# Side-chain replacements in an antibody Fv against C3MJB8

The starting design is an antibody Fv that sits across helices, strands and loops of its target, the protein with UniProt accession C3MJB8, with the heavy chain making most of the contacts.

Target sequence: MRIKNKIKKRIIELIELAYITARKGDLELAREYIKLAEMYSRKGRIKIPLKYKRMFCRKCYTPLITGVTERRRIRSKILIRTCLICNWQRRYVLSRNKGSNKEN

Starting design: VH: EVQLLESGGDLVQPGGSLRLSCAASGFTFSDYAMSWVRQAPGKGLEWVSWISGKGYSTDYADSVKGRFTISRDNSQNTLYLQMNSLRVEDTAVYICAREDYDFWSGYYYFDHWGQGTLVTVSS VL: DIQMTQSPSSLSASVGDRVTITCRASQSISSYLAWFQQKPGKAPKSLIYAASSRQSKVPTQFSGSGSGTDFTLTISSLQPEDFATYYCQQSYSTPLTFGGGTKVEIK

The predicted pose of the binder on its target:
Amino acid sequence: MRIKNKIKKRIIELIELAYITARKGDLELAREYIKLAEMYSRKGRIKIPLKYKRMFCRKCYTPLITGVTERRRIRSKILIRTCLICNWQRRYVLSRNKGSNKEN
Amino acid sequence: EVQLLESGGDLVQPGGSLRLSCAASGFTFSDYAMSWVRQAPGKGLEWVSWISGKGYSTDYADSVKGRFTISRDNSQNTLYLQMNSLRVEDTAVYICAREDYDFWSGYYYFDHWGQGTLVTVSS
Amino acid sequence: DIQMTQSPSSLSASVGDRVTITCRASQSISSYLAWFQQKPGKAPKSLIYAASSRQSKVPTQFSGSGSGTDFTLTISSLQPEDFATYYCQQSYSTPLTFGGGTKVEIK
């Protein structure tokens, strides 16, 4: 209800802030914002939207900035993202639907 | 298809206020971050402000910080710029721009631009 | 703030000429660099993103290259419709910043 909507808003705010903070070079503070967003998600039992879950490394919580904190490789319509901090990888089969690119 | 249409530009005196609108159509507005960019007559492009798709994060150029407020109404597909304490140097065509994300490359970029609305600040 | 230095500020060229425009960032921006075309009285048109990726429907005479701090837009064979002003823009961090522009004029 109203409280879950406020918590969901706070989760998204923290992930957005983490990404901005990481682009300005402060990876330690950015990771703390992600950890806080994850904590709000657990306590409130609110799933982080897929778009925002894909913005950070699930292992070390570093925001994923292409060419800076992550490397991308495409092979046969499979995107491989590698976190350059902890080498965690994730593979994606990419959709051509432009709307789903924002929510993937 | 994708359309961005600015309105609300006018002639105003220094110290005055003005509110610009950008009507969006042809796409899911709340999925896209938006910016205002301005161009003084005969000059280049200057970024003014940015807002995230949900409207939770904003940022501003130093030259307008504290005077301008970006906002959006996702239910009406409209982006706004509230401009207060206007100065002569704010005279420009104000253009809204949509930011897209290419998941293959992982890069953000402006992919569509409005035509702009002229703001003139003059005594 | 990341400053974008674009050169030249203007140039004169003939149809069929190869045109090269450069843009330099005051710090590394990886490949977060875009190029735009603008004709007088018209909205900017997006040409290149991610330093080298052409937007859909952009003619093949336009190509972009570079990473880090030094970037180039090349028009391989200038067409009559390509006389315009071109801007680079970094999308790495706010404040987002543009180069000063390059006006390409008919000789």

Numbering runs sequentially along each chain, and antibody residues are labeled heavy or light. CDR-H2 lies along a target helix, where heavy Ser52 and Ser57 hydrogen-bond to target Glu16 and heavy Tyr56 rests against target Lys9, Ile12 and Glu13. In CDR-H3, heavy Phe103 nestles among target Arg54, Leu79, Tyr92 and Asn101, while heavy Trp104 meets target Leu94. Light Tyr32 and Tyr92 cover target Arg23 and the loop around target Thr66.

All structures and effects on binding here are computed, and none has been tested by experiment.

## Heavy W50Y and K54S

Together, heavy W50Y and K54S in CDR-H2 are predicted to be beneficial, and this variant becomes the working design. Heavy Tyr50 leans on target Ile20, where the tryptophan had no lasting contact. Heavy Lys54 only grazed target Tyr52, whereas the serine hydrogen-bonds to target Glu16 through both backbone and side chain, although heavy Ser57 loses its own bond there. A small hydroxyl group plausibly suits this carboxylate, but the pair alone cannot tell us which replacement matters.

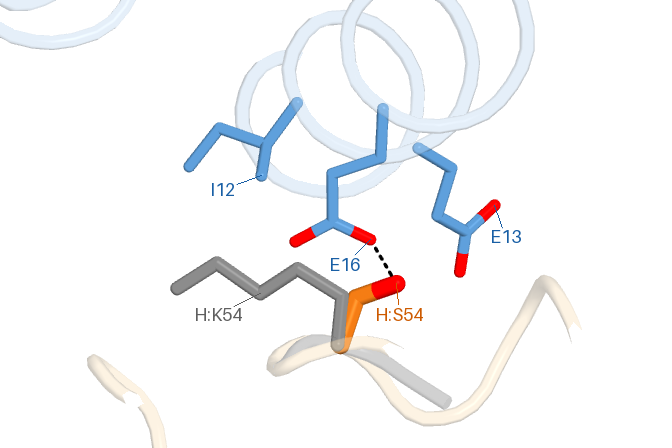
Heavy K54S near target Ile12, Glu13 and Glu16, with the old binder laid onto the new pose, the old side chain gray, the new one orange and target residues blue. These views use one predicted model apiece and draw its polar contacts as dashes; some don't hold up in repeat predictions, and the text doesn't count them.

## Heavy Y50W and light S28G

Reverting through heavy Y50W while adding light S28G ranks slightly better, and both are carried forward. The restored heavy Trp50 gives up the contact with target Ile20, while heavy Tyr56 and Ser57 recover their starting contacts. Light position 28, in CDR-L1, has no steady partner as either serine or glycine, so the source of the small gain is unclear. Since the earlier improvement survives without heavy Tyr50, it probably came from heavy Ser54.

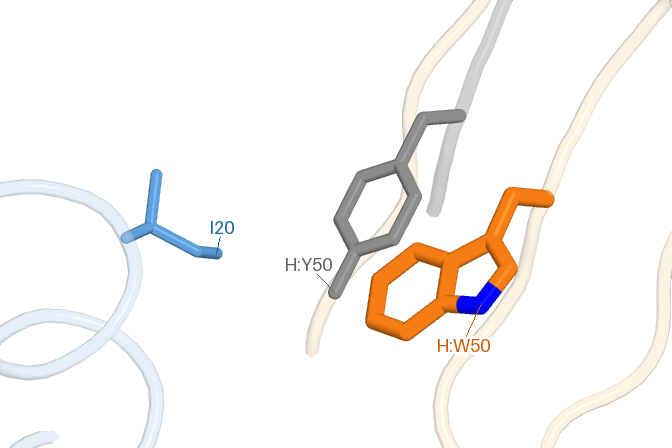
Heavy Y50W beside target Ile20.

## Heavy S57T and light G28S

The combination of heavy S57T and light G28S is predicted to be neutral, leaving the working design unchanged. Threonine keeps the hydrogen bond to target Glu16 and, with its extra methyl group, also presses against target Glu16 and Ile20. Light Ser28 remains out of contact. Either the added packing is worth little, or the light-chain reversion offsets it.

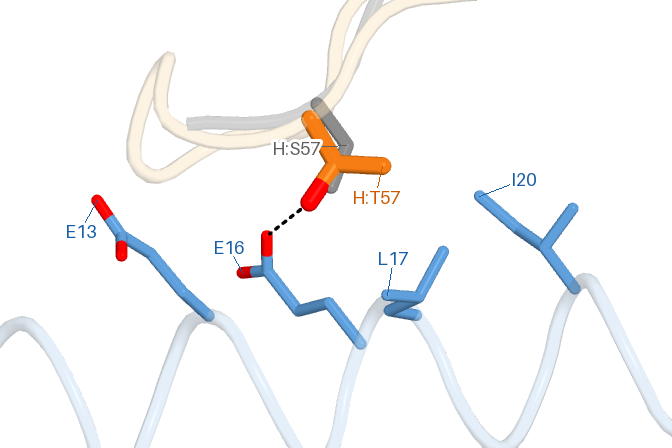
Heavy S57T with target Glu13, Glu16, Leu17 and Ile20.

## Heavy S54Y and light G28S

Heavy S54Y with light G28S is expected to hurt and is not kept. The tyrosine reaches target Ile12 and Tyr52, but the serine's hydrogen bond to target Glu16 disappears and the antibody shifts on the target. Taken with the original lysine, this suggests that a short hydrogen-bond donor fits here better than a long side chain, though the light-chain reversion may share the cost.

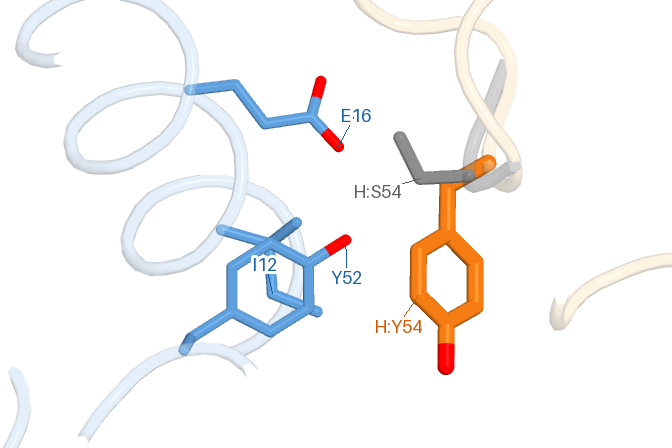
Heavy S54Y among target Ile12, Glu16 and Tyr52.

## Heavy D102E and light G28S

A variant carrying heavy D102E and light G28S ranks worse and is set aside. Neither position holds a steady target contact before or after. Next door in CDR-H3, heavy Phe103 loses touch with target Arg81, but heavy Asp100 gains a salt bridge to target Lys102. The longer acid might disturb the loop; the contacts give no clear explanation.

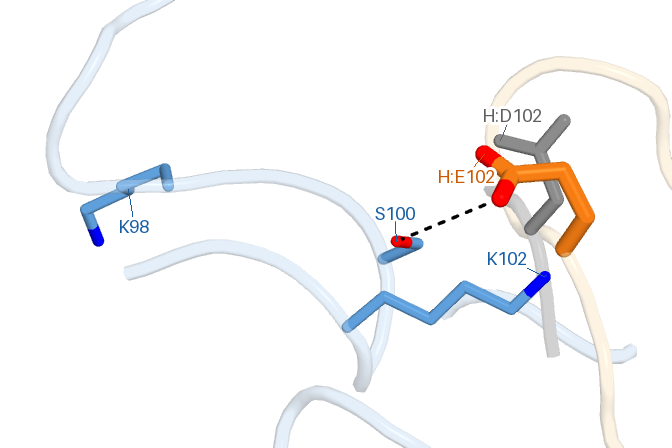
Heavy D102E with target Lys98, Ser100 and Lys102.

## Heavy S52H and light G28S

Pairing heavy S52H with light G28S is predicted to destabilize the complex, so the working design stands. Histidine preserves the hydrogen bond to target Glu16 and adds packing against it, and further contacts appear elsewhere. Those gains do not account for the result. One possibility is that a ring is harder to accommodate than serine beside this glutamate, but its effect is not separated from the reversion.

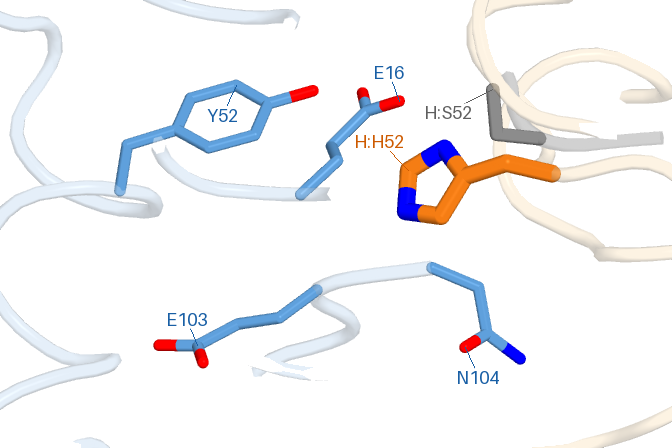
Heavy S52H with target Glu16, Tyr52, Glu103 and Asn104.

## Heavy D59E and light Y32W

Heavy D59E and light Y32W are expected to help, and both enter the working design. Heavy Asp59 had no steady partner, whereas glutamate, one methylene longer, forms a salt bridge with Lys24 on the target helix. In CDR-L1, light Trp32 retains the tyrosine's hydrogen bond to the backbone of target Thr66 and lays its larger ring against that residue. CDR-H2 contacts also rearrange, with heavy Trp50 meeting target Ile20 and heavy Ser57 releasing target Glu16. Both replacements make chemical sense, and either could supply the gain.

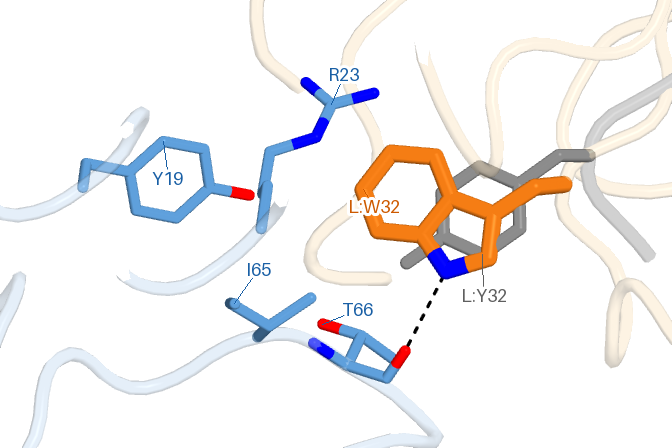
Light Y32W with target Tyr19, Arg23, Ile65 and Thr66.

## Heavy S105Q and light S30R

With heavy S105Q and light S30R, the design ranks about the same, and the pair is not adopted. Heavy position 105, in CDR-H3, only brushes target Thr66 and Arg72 with either side chain. Light Ser30 was similarly marginal, while arginine lies against target Gly67 and hydrogen-bonds to its backbone. Heavy-chain contacts are both gained and lost elsewhere, and the new bond brings no evident net benefit.

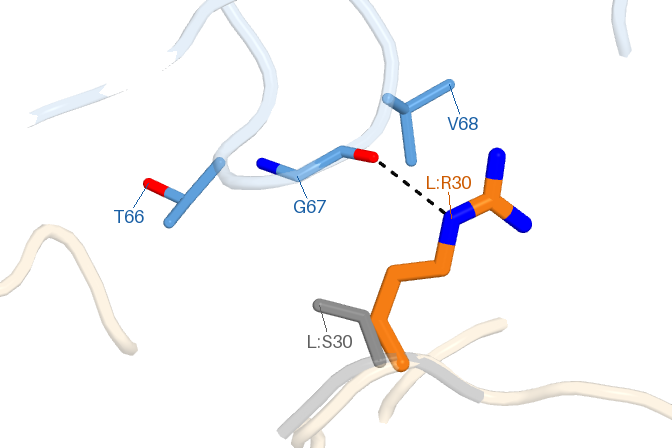
Light S30R beside target Thr66, Gly67 and Val68.

## Heavy Y107A

On its own, heavy Y107A is predicted to be deleterious, and the tyrosine stays. Its ring in CDR-H3 rests on target Thr66, a contact alanine does not keep. The hydrogen bonds to that threonine from the heavy Gly106 backbone and from light Trp32 also vanish. The cost may therefore reflect a wider loosening around the target loop as much as the missing ring.

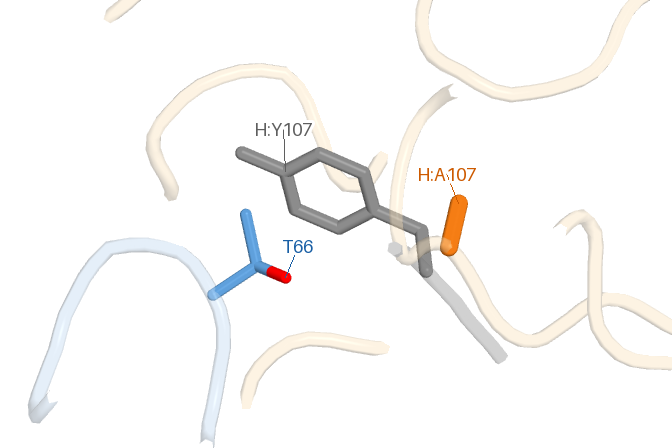
Heavy Y107A beside target Thr66.

## Light L96Y

Light L96Y alone is predicted to be neutral and is not taken forward. The leucine in CDR-L3 has no persistent contact, and tyrosine just reaches target Arg23. Meanwhile, the heavy Gly53 backbone gains a bond to target Glu16 and light Trp32 loses its packing against target Thr66, apparently an even trade.

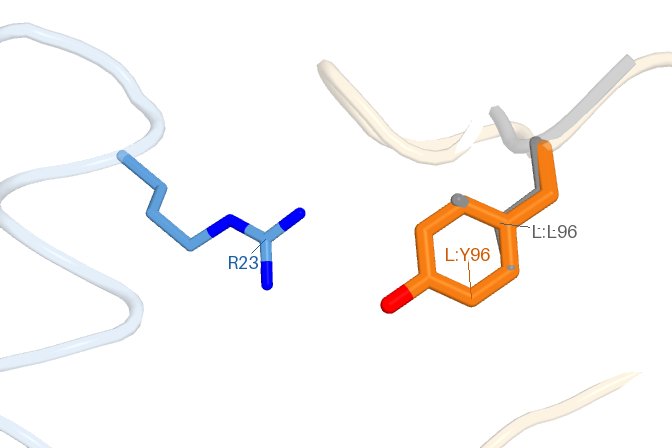
Light L96Y near target Arg23.

## Heavy S57T and light L96Y

Combining heavy S57T with light L96Y leaves the ranking essentially level, so the working design stays. Heavy Thr57 turns the serine's glancing contacts into a hydrogen bond to target Glu16 and packing against target Glu16 and Ile20. Light Tyr96 now hydrogen-bonds to target Arg23. However, heavy Ser52 and Ser54 each give up an interaction with target Glu16, suggesting that these neighbors partly compete for it.

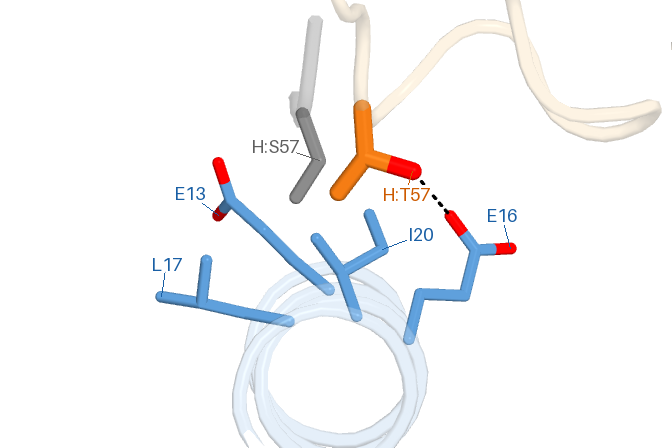
Heavy S57T alongside target Glu13, Glu16, Leu17 and Ile20.

## Heavy S57T, heavy S105Q and light L96Y

The variant with heavy S57T, heavy S105Q and light L96Y ranks slightly better and becomes the working design. Heavy Thr57 again bonds to and rests against target Glu16, while light Tyr96 only skims target Arg23. Heavy Gln105 is the sole difference from the preceding variant, yet it engages target Thr66 and Arg72 as faintly as serine did. Each replacement has appeared in neutral variants, so the small gain may depend on the combination, in a way the contacts do not reveal.

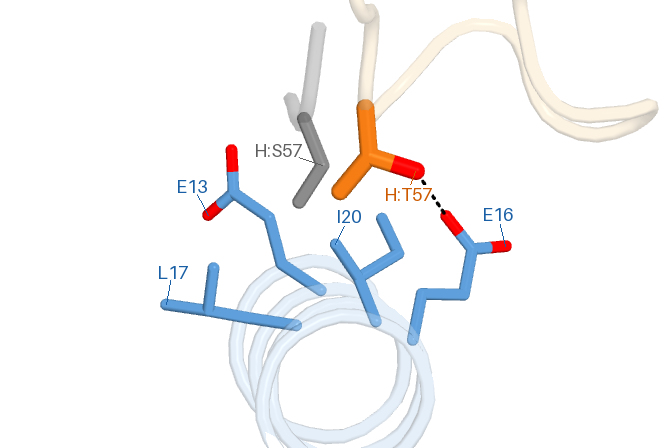
Heavy S57T in this variant, with target Glu13, Glu16, Leu17 and Ile20.

## Heavy Y101S, heavy F103Y and light Y96Q

Heavy Y101S, heavy F103Y and light Y96Q together are predicted to destabilize the complex severely and are discarded. Heavy Ser101 lacks the tyrosine's hydrogen bond to target Arg72. Heavy Tyr103 leaves the site formed by target Arg54, Leu79, Tyr92 and Asn101, loses its backbone bond to target Arg72, and merely grazes target Ile20. Light Gln96 has no steady partner.

The antibody repositions, and heavy Trp104 moves from target Leu79 and Leu94 to target Glu16 and Tyr19. Serine may be too short at heavy 101, or the added hydroxyl may fit poorly at heavy 103, but no single replacement can be blamed.

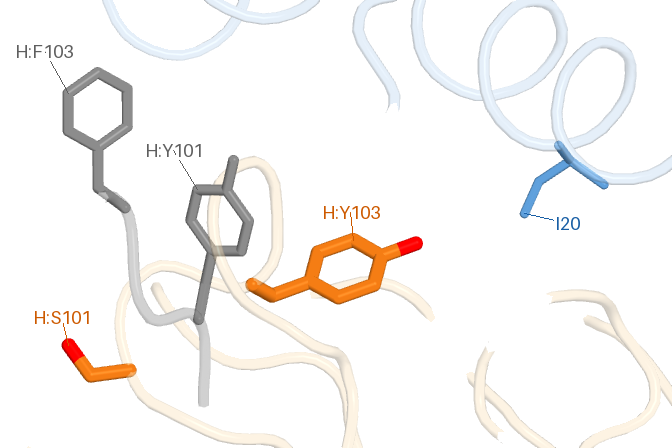
Heavy F103Y and Y101S with target Ile20, the old binder laid onto the new pose.

## Heavy Y107T and light Y92I

Little change is predicted for heavy Y107T with light Y92I, and neither is kept. Heavy Thr107 loses the ring's contact with target Thr66. Light Ile92 lets go of target Val68 but preserves the hydrogen bond to target Arg23, which uses the antibody's backbone. New contacts, including a salt bridge from heavy Asp100 to target Lys98, may compensate. Unlike the alanine variant, this one keeps the hydrogen bonds to target Thr66, which may matter more than the ring itself.

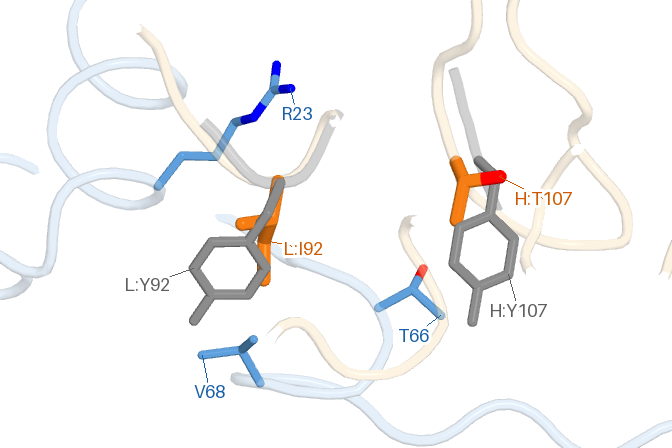
Light Y92I and heavy Y107T with target Arg23, Thr66 and Val68.

## The resulting design

The best design overall carries heavy K54S, S57T, D59E and S105Q with light S28G, Y32W and L96Y. It ranks far better than the start, and its interface is predicted with confidence.

Final design: VH: EVQLLESGGDLVQPGGSLRLSCAASGFTFSDYAMSWVRQAPGKGLEWVSWISGSGYTTEYADSVKGRFTISRDNSQNTLYLQMNSLRVEDTAVYICAREDYDFWQGYYYFDHWGQGTLVTVSS VL: DIQMTQSPSSLSASVGDRVTITCRASQGISSWLAWFQQKPGKAPKSLIYAASSRQSKVPTQFSGSGSGTDFTLTISSLQPEDFATYYCQQSYSTPYTFGGGTKVEIK

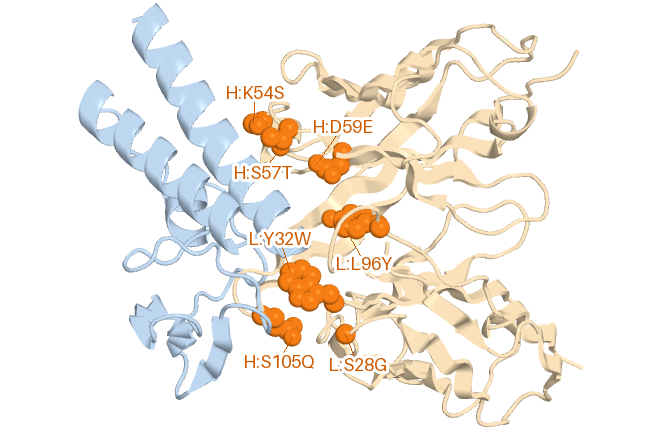
The whole final complex, with the target pale blue, the binder pale orange and side chains that differ from the start as orange spheres.

## What this target wants from a binder

Along the target helix, the predictions favor small hydroxyl side chains around target Glu16: serine at heavy 52 and 54, and serine or threonine at heavy 57. Heavy Trp50 and Tyr56 supply the flanking aromatic packing. They also favor, as a pair, a glutamate at heavy 59 that reaches target Lys24 and a tryptophan at light 32 against target Thr66.

In CDR-H3, the favored models keep heavy Tyr101 bonded to target Arg72, with the hydrophobic rings of heavy Phe103 and Trp104 seated around target Leu79, Tyr92 and Leu94. They also preserve backbone bonds from heavy Gly106 to target Thr66 and from light position 92 to target Arg23.

The predictions argue against alanine at heavy 107 and, from combined replacements only, against rings at heavy 52 or 54, glutamate at heavy 102, and especially disturbing heavy Tyr101 and Phe103 together. Extra contacts from light 30 or 96 are expected to add little by themselves.